# Shaping a minibinder for an ORF6N domain-containing protein

The target is a bacterial ORF6N domain-containing protein.

Target sequence: MKELIPVETIEKRIYLIRGQKIMLDRDLAELYEVETRVLNQAVQRNVERFPEDFMFSLNREEIMRISQIVISSGDPEKAPLKFSKNVSVFTEQGVAMLSSVLNSTRAIQVNIAIMRTFVKLREMLSANKELAHKLTLLEDRIEKHDGEIKVIFNAIRQLMTPPETKKRKIGFEVRESRPRYGASGRKRPR

Starting binder: SKLEELVRAFNRKFREDDELIEEVEEAAKGNPGGEFLLEQFKTWYNYIKKKKKAKLRELLRKAAQ

Predicted structure:
Amino acid sequence: MKELIPVETIEKRIYLIRGQKIMLDRDLAELYEVETRVLNQAVQRNVERFPEDFMFSLNREEIMRISQIVISSGDPEKAPLKFSKNVSVFTEQGVAMLSSVLNSTRAIQVNIAIMRTFVKLREMLSANKELAHKLTLLEDRIEKHDGEIKVIFNAIRQLMTPPETKKRKIGFEVRESRPRYGASGRKRPR
Amino acid sequence: SKLEELVRAFNRKFREDDELIEEVEEAAKGNPGGEFLLEQFKTWYNYIKKKKKAKLRELLRKAAQ
């Protein structure tokens, strides 16, 4: 029998999400040569074996993140990922559990190759603890980044929004006890 | 001006992230597992940066109207 999928092929299907190395349900299904639906049905029949640290669903931002990685790698078959509503992912231990619910010689052999790939990746990272720490800091920084940018965008929008007090001619009676000079309420710059 | 200050703050956030990425690149040198994961982060980061810069340009264009 021909040897299984090369380690390099499996490595390209491993992503870092929530500080965890994970694989997509559809990539696993492809490797096992089953339909994604069949894989997910087997998992559902055995859901008690897949707690949240074994398997979880991606949120929209996480789906878009992986979609960008896939598109950048030039794999057009994976481009529809960004339109998917439900994407389940499996951690290393989740993939290990998949061998207990997929009953075929193919699934066993593929699972062994996947486990060896996870071990190889862990060994590479553990040989450089400084690197592992810095990658964690980078993930945290990127996750926080969106909030900081939103604060800046909101501040810019506030600069473009006229203050409550309007110029004398617009929307208000001249009988106000203290007329406002336009310094507090310039409309949009133009 | 306040607008110019906000644009500089925007650019500073990405400059700080670029510096961290450069530190991680140096630390990952010669470590294929680290380089692999870093390329995934850089791909996502560059997408976010492009998207946020496009949003900033849209806001500034509206301000010029």

Every structure and every verdict on binding here comes from computation rather than experiment.

## The middle of the binder

How would you characterise the impact on the bound state of changing the binder's alanine 27 to glutamate and glycine 33 to methionine? Its predicted stability is essentially unaltered. Glu27 keeps the target's Leu131 and adds Glu130, but loses a backbone hydrogen bond to Asn128. Met33 reaches the target's Glu11 and rests against Leu121, Met124 and Leu125, which glycine only grazes. Gains and losses may cancel, and we keep the starting design.

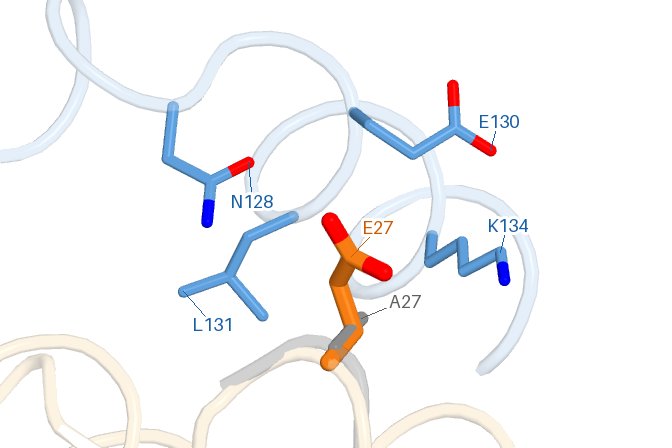
Alanine 27 to glutamate, with the old side chain gray, the new one orange, and the target's Asn128, Glu130, Leu131 and Lys134 blue. Here and below, any dashes link polar atoms that lie close in one sampled model; the discussion ignores those that don't recur across predictions.

Will the target be bound less tightly after changing tyrosine 47 to serine? Yes, less tightly, the prediction says. Tyrosine, on the binder's second helix, lies against the target's Gln68, which serine hardly reaches. Contacts also shift around the binder's Asn31 and Phe36, but losing the broad ring is the simplest explanation. Tyr47 stays.

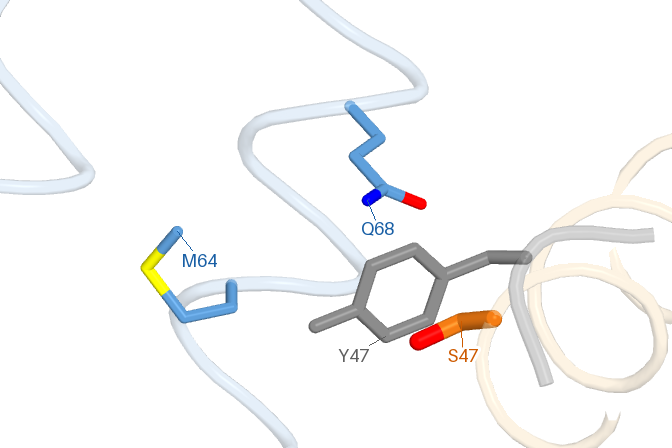
Tyrosine 47 to serine, beside the target's Met64 and Gln68.

Is a design with leucine 20 to phenylalanine and phenylalanine 41 to lysine likely to gain or lose affinity? It is predicted to gain. On the first helix, Phe20 keeps the target's Leu138 and Arg141 and adds Lys134 and Leu137. On the second, Lys41 trades the target's Ile142 for Leu135 and forms a salt bridge with Glu139, although it sits near the positive Arg65. Wider packing and charge pairing could each help, and we cannot separate them. Both changes enter the best design so far.

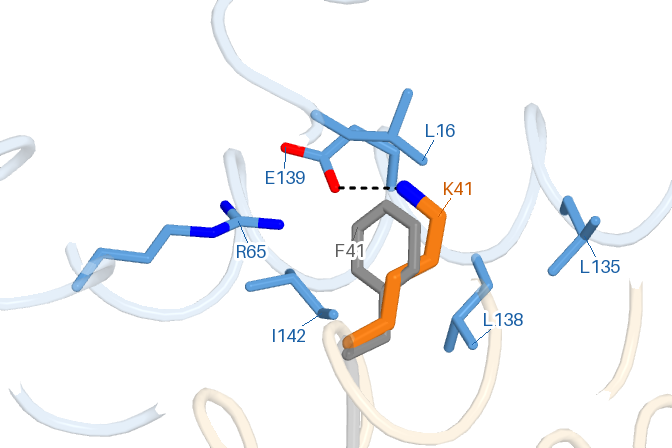
Phenylalanine 41 to lysine, among the target's Arg65, Leu135, Leu138, Glu139 and Ile142.

## The binder's ends and the faces of its helices

Can you tell how binding shifts, if at all, with alanine 63 to isoleucine? Predicted binding hardly shifts from that of the best design so far. Either residue, near the end of the second helix, touches the target's Met160. The binder's Leu3 picks up the target's Leu159, but the added bulk seems to buy little, and alanine remains.

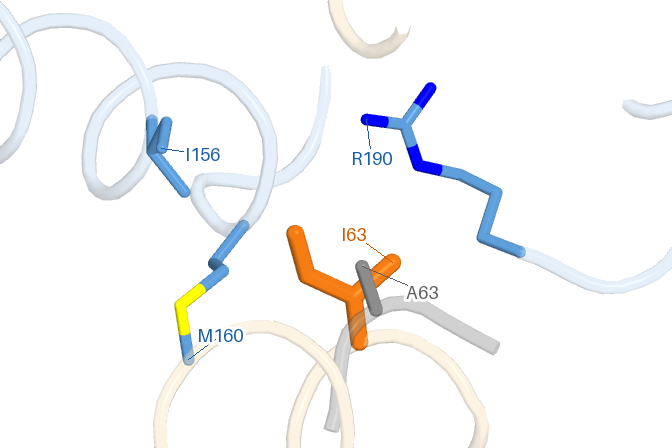
Alanine 63 to isoleucine, near the target's Ile156 and Met160.

What does changing leucine 59 to aspartate do to the bound state? The modelled bound state is severely destabilised, and the binder can no longer be placed reliably. Leu59, on the second helix, nestles against the target's Phe153 and Ile156. A short, charged side chain there would probably give up water without finding a polar partner. We keep leucine.

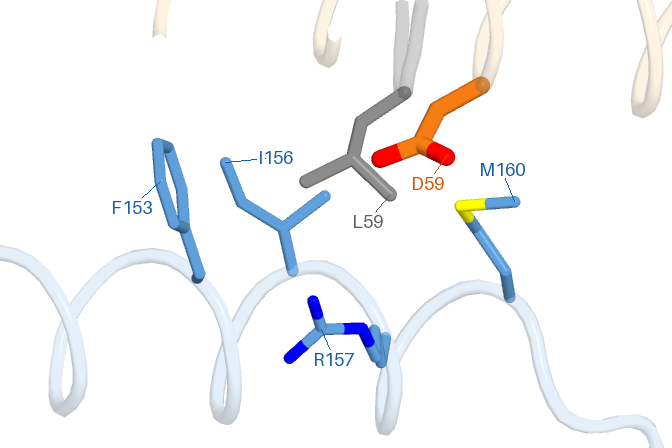
Leucine 59 to aspartate, laid onto the earlier design's pose by the target's Phe153, Ile156, Arg157 and Met160.

Will the target be held less tightly after changing phenylalanine 14 to methionine and threonine 43 to isoleucine? Yes, far less tightly by prediction, with no dependable arrangement of the complex. In the best design so far, Phe14 on the first helix meets the target's His145 and Ile149, while Thr43 on the second meets Gln68 and Ile69. Losing a rigid ring or a hydroxyl could matter, but this pair cannot tell us which. Neither change is adopted.

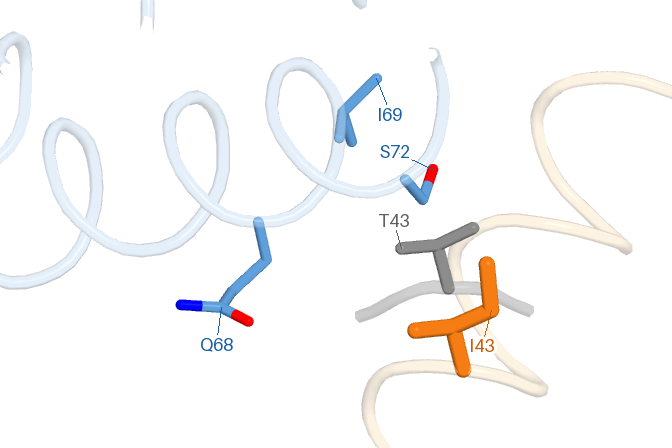
Threonine 43 to isoleucine, superimposed on the earlier pose beside the target's Gln68, Ile69 and Ser72.

Would you expect tryptophan 44 to asparagine, together with lysine 55 to tyrosine, to gain or lose affinity? A large loss is expected, and the binder's position becomes uncertain. Both sites lie on the second helix, where Trp44 covers the target's Glu61 and Arg65, and Lys55 leans on Phe153 near the like-charged Arg157. Lost packing may outweigh any relief from repulsion, though neither change can be singled out. Both are dropped.

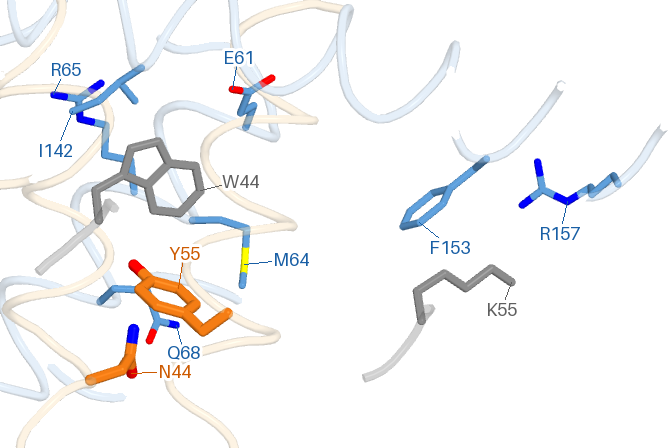
Tryptophan 44 to asparagine and lysine 55 to tyrosine, laid onto the earlier pose with the target's Glu61, Arg65, Phe153 and Arg157.

Which way does binding shift, if at all, with tyrosine 47 to lysine? Computed binding shifts downward. The ring now rests on the target's Met64 and Gln68, whereas lysine merely brushes Gln68 and Ser72. The binder's Leu37 and Lys41 lose some packing too. Since both short serine and long lysine fall behind, the site appears to prefer a broad, flat surface. Tyrosine stays.

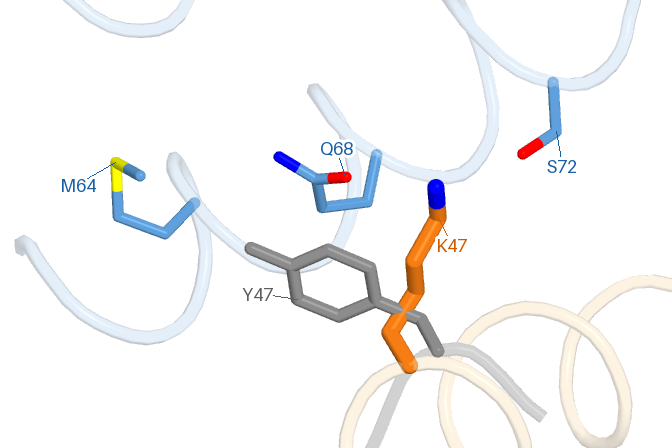
Tyrosine 47 to lysine, beside the target's Met64, Gln68 and Ser72.

How is the bound state affected by leucine 6 to lysine with leucine 59 to tyrosine? It is predicted to be greatly destabilised, leaving no trustworthy pose. Leu6, early in the first helix, contacts the target's Ile152, Ala155 and Ile156, and Leu59 shares that hydrophobic stretch. Lysine may bring charge into an oily patch, or tyrosine may crowd it. We retain both leucines.

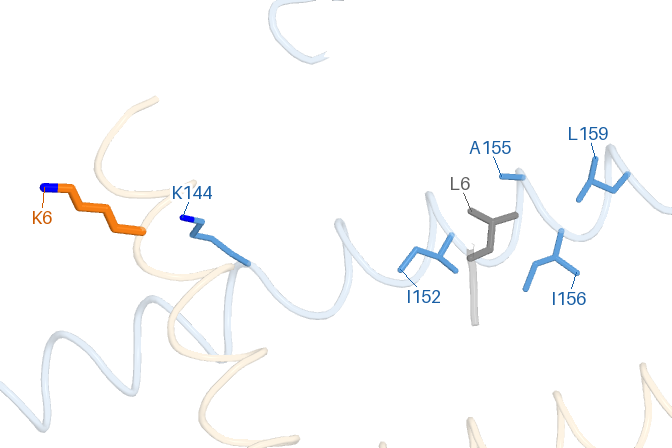
Leucine 6 to lysine, overlaid on the earlier pose near the target's Ile152, Ala155, Ile156 and Leu159.

Will the target be bound less tightly after threonine 43 to isoleucine and alanine 63 to valine? No, more tightly, according to the prediction. Ile43 keeps the target's Gln68 and Ile69 and adds Ser72. Val63 stays on the target's Met160, and the binder's Leu3 gains Leu159. Extra nonpolar surface plausibly helps, though neither change earns the credit alone. This becomes the best design so far, and its tolerance of Ile43 casts suspicion on Met14 in the earlier pairing.

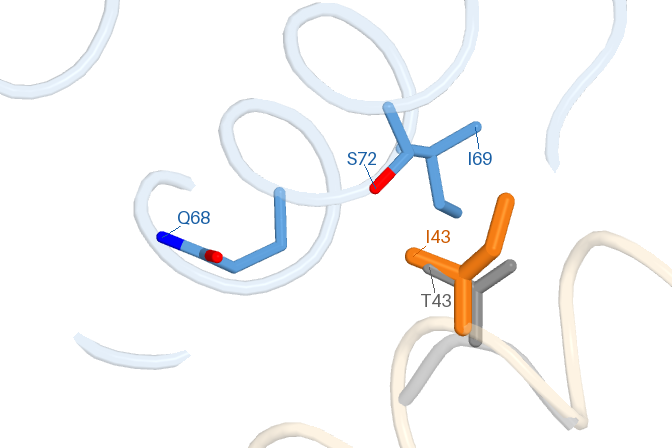
Threonine 43 to isoleucine, with the target's Gln68, Ile69 and Ser72.

Is changing leucine 6 to isoleucine likely to gain or lose affinity? Likely neither; predicted affinity holds. Both side chains sit against the target's Ala155 and Ile156, suggesting that this patch accepts different branching when size and hydrophobicity are preserved. With nothing gained, Leu6 stays.

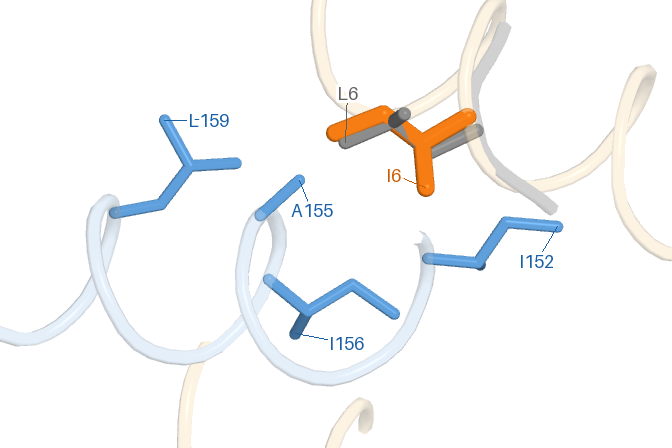
Leucine 6 to isoleucine, beside the target's Ile152, Ala155, Ile156 and Leu159.

## Around the target's charged residues

How does binding shift, if at all, with lysine 13 to histidine and tryptophan 44 to glutamine? In the model, it stays about level. His13, on the first helix, gives up a salt bridge to the target's Glu148. Gln44 replaces broad ring packing with hydrogen bonds to the target's Arg65 and the backbone of Leu16, and the binder's Lys41 also bonds to that backbone. These polar contacts may offset the losses, but neither change is carried forward.

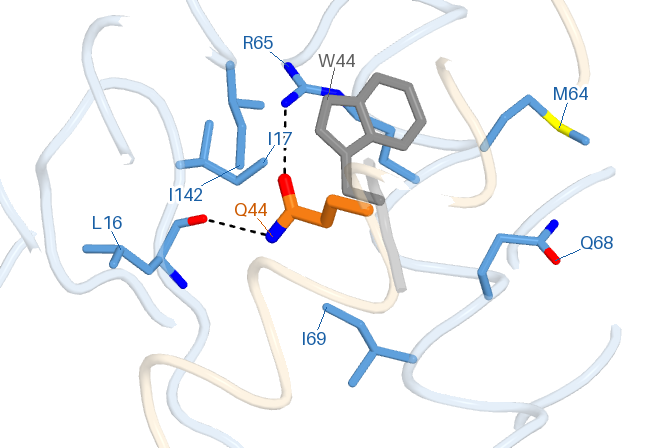
Tryptophan 44 to glutamine, among the target's Leu16, Met64, Arg65, Gln68 and Ile69.

What happens to the bound state with leucine 6 to arginine and alanine 9 to glutamate? It is sharply destabilised in the prediction, which yields no convincing placement. On the first helix, Leu6 lies against the target's Ala155 and Ile156, and Ala9 just grazes Ile152. Each change puts a charge near hydrophobic surface, so either could be responsible. Both are set aside.

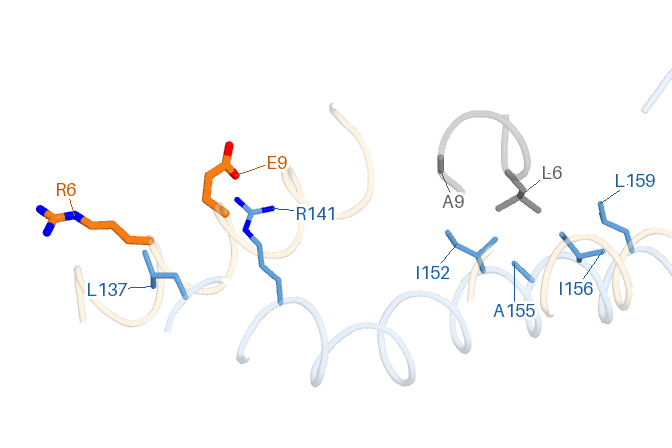
Leucine 6 to arginine and alanine 9 to glutamate, laid onto the earlier pose with the target's Ile152, Ala155, Ile156 and Leu159.

Will the target be held less tightly after phenylalanine 36 to leucine? No, it is predicted to be held more tightly. Both residues, early in the second helix, touch the target's Glu11, so the contacts do not explain the gain. Perhaps the smaller side chain fits more comfortably. Leu36 joins the best design so far.

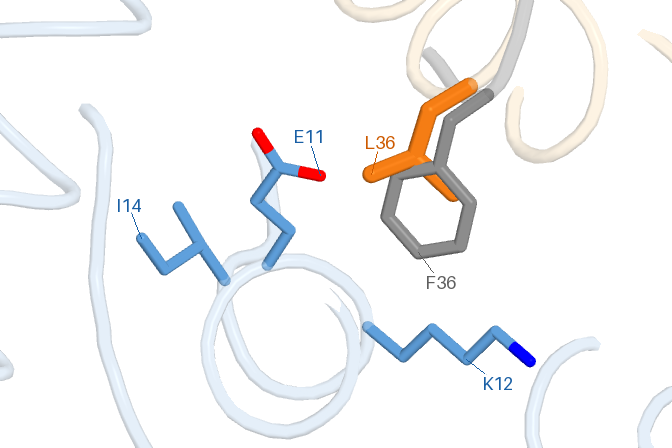
Phenylalanine 36 to leucine, near the target's Glu11, Lys12 and Ile14.

Should alanine 9 to glutamate, on its own, gain or lose affinity? It is predicted to lose a great deal, with no reliable pose remaining. Alanine's faint contact with the target's Ile152 gives little warning, but a larger, charged group may be hard to accommodate there. This change could thus account for the earlier loss alongside Arg6, whose own effect remains unknown. Ala9 stays.

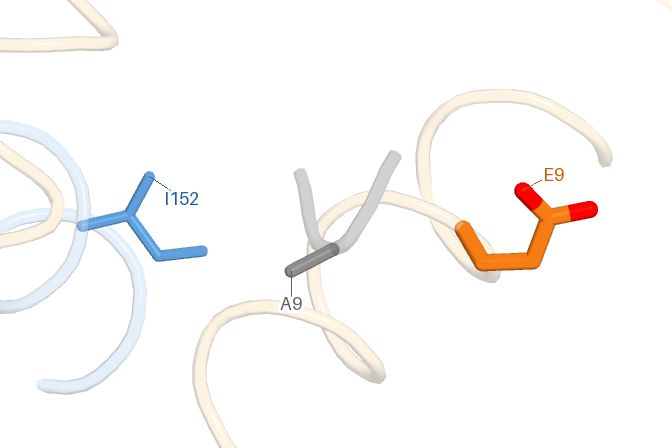
Alanine 9 to glutamate, superimposed on the earlier pose beside the target's Ile152.

Can you say how binding shifts, if at all, with aspartate 17 to methionine and lysine 41 to glutamine? Computed binding shows no real shift. On the first helix, Asp17's salt bridge to the target's Arg141 and hydrogen bond to His145 give way to methionine packing against both and Ile142. Gln41 loses the bridge to the target's Glu139, but avoids repulsion from Arg65 and hydrogen-bonds to the backbone of Leu135 and Glu139. The exchanges seem to balance, and neither change is kept.

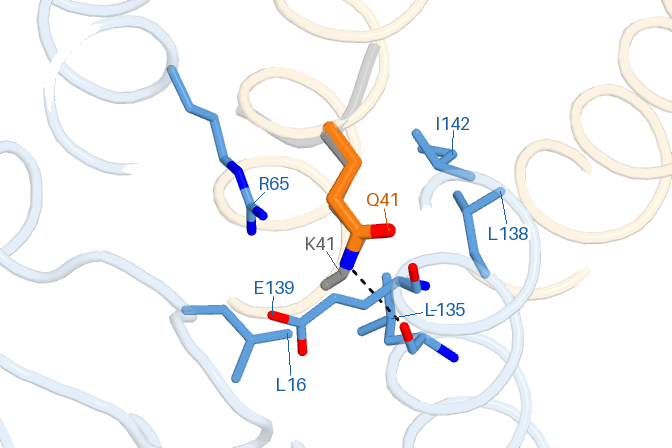
Lysine 41 to glutamine, among the target's Arg65, Leu135, Leu138 and Glu139.

## The whole interface

The best design overall carries Phe20, Leu36, Lys41, Ile43 and Val63. It is predicted to bind far better than the starting design, with a confidently modelled interface.

Final binder: SKLEELVRAFNRKFREDDEFIEEVEEAAKGNPGGELLLEQKKIWYNYIKKKKKAKLRELLRKVAQ

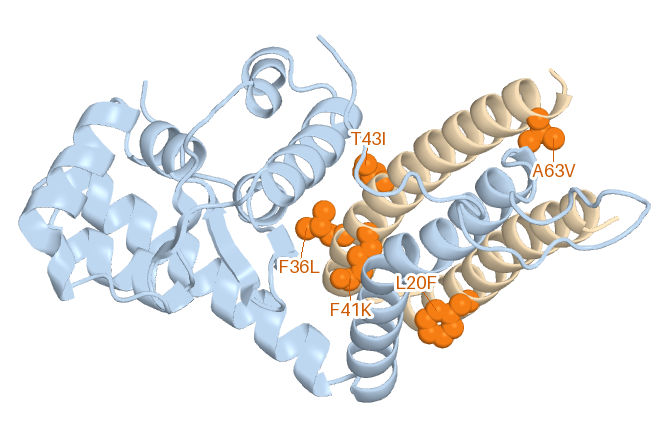
The final complex, with the target pale blue, the binder pale orange and the side chains that differ from the start as orange spheres.

So what does this target want? The predictions favor hydrophobic side chains along its helix from Ile149 to Met160, supplied by the binder's Leu3, Leu6, Phe10, Leu56, Leu59 and Val63. Isoleucine serves equally at position 6, while position 9 does well with small, uncharged alanine. They also favor a ring at 47 against the target's Met64 and Gln68, and probably one at 14 against His145.

The predicted gains come from leucine at 36 and from two pairs: an aromatic residue at 20 with a lysine at 41 facing the target's Glu139, and branched nonpolar residues at 43 and 63. The salt bridges from binder positions 13, 17 and 41 and the ring at 44 appear replaceable when other contacts compensate.

The predictions argue against acidic residues at 9 or 59, and against serine or lysine at 47. A positive charge at 6, methionine at 14, asparagine at 44 and tyrosine at 55 or 59 also deserve caution, though each is seen only alongside another change.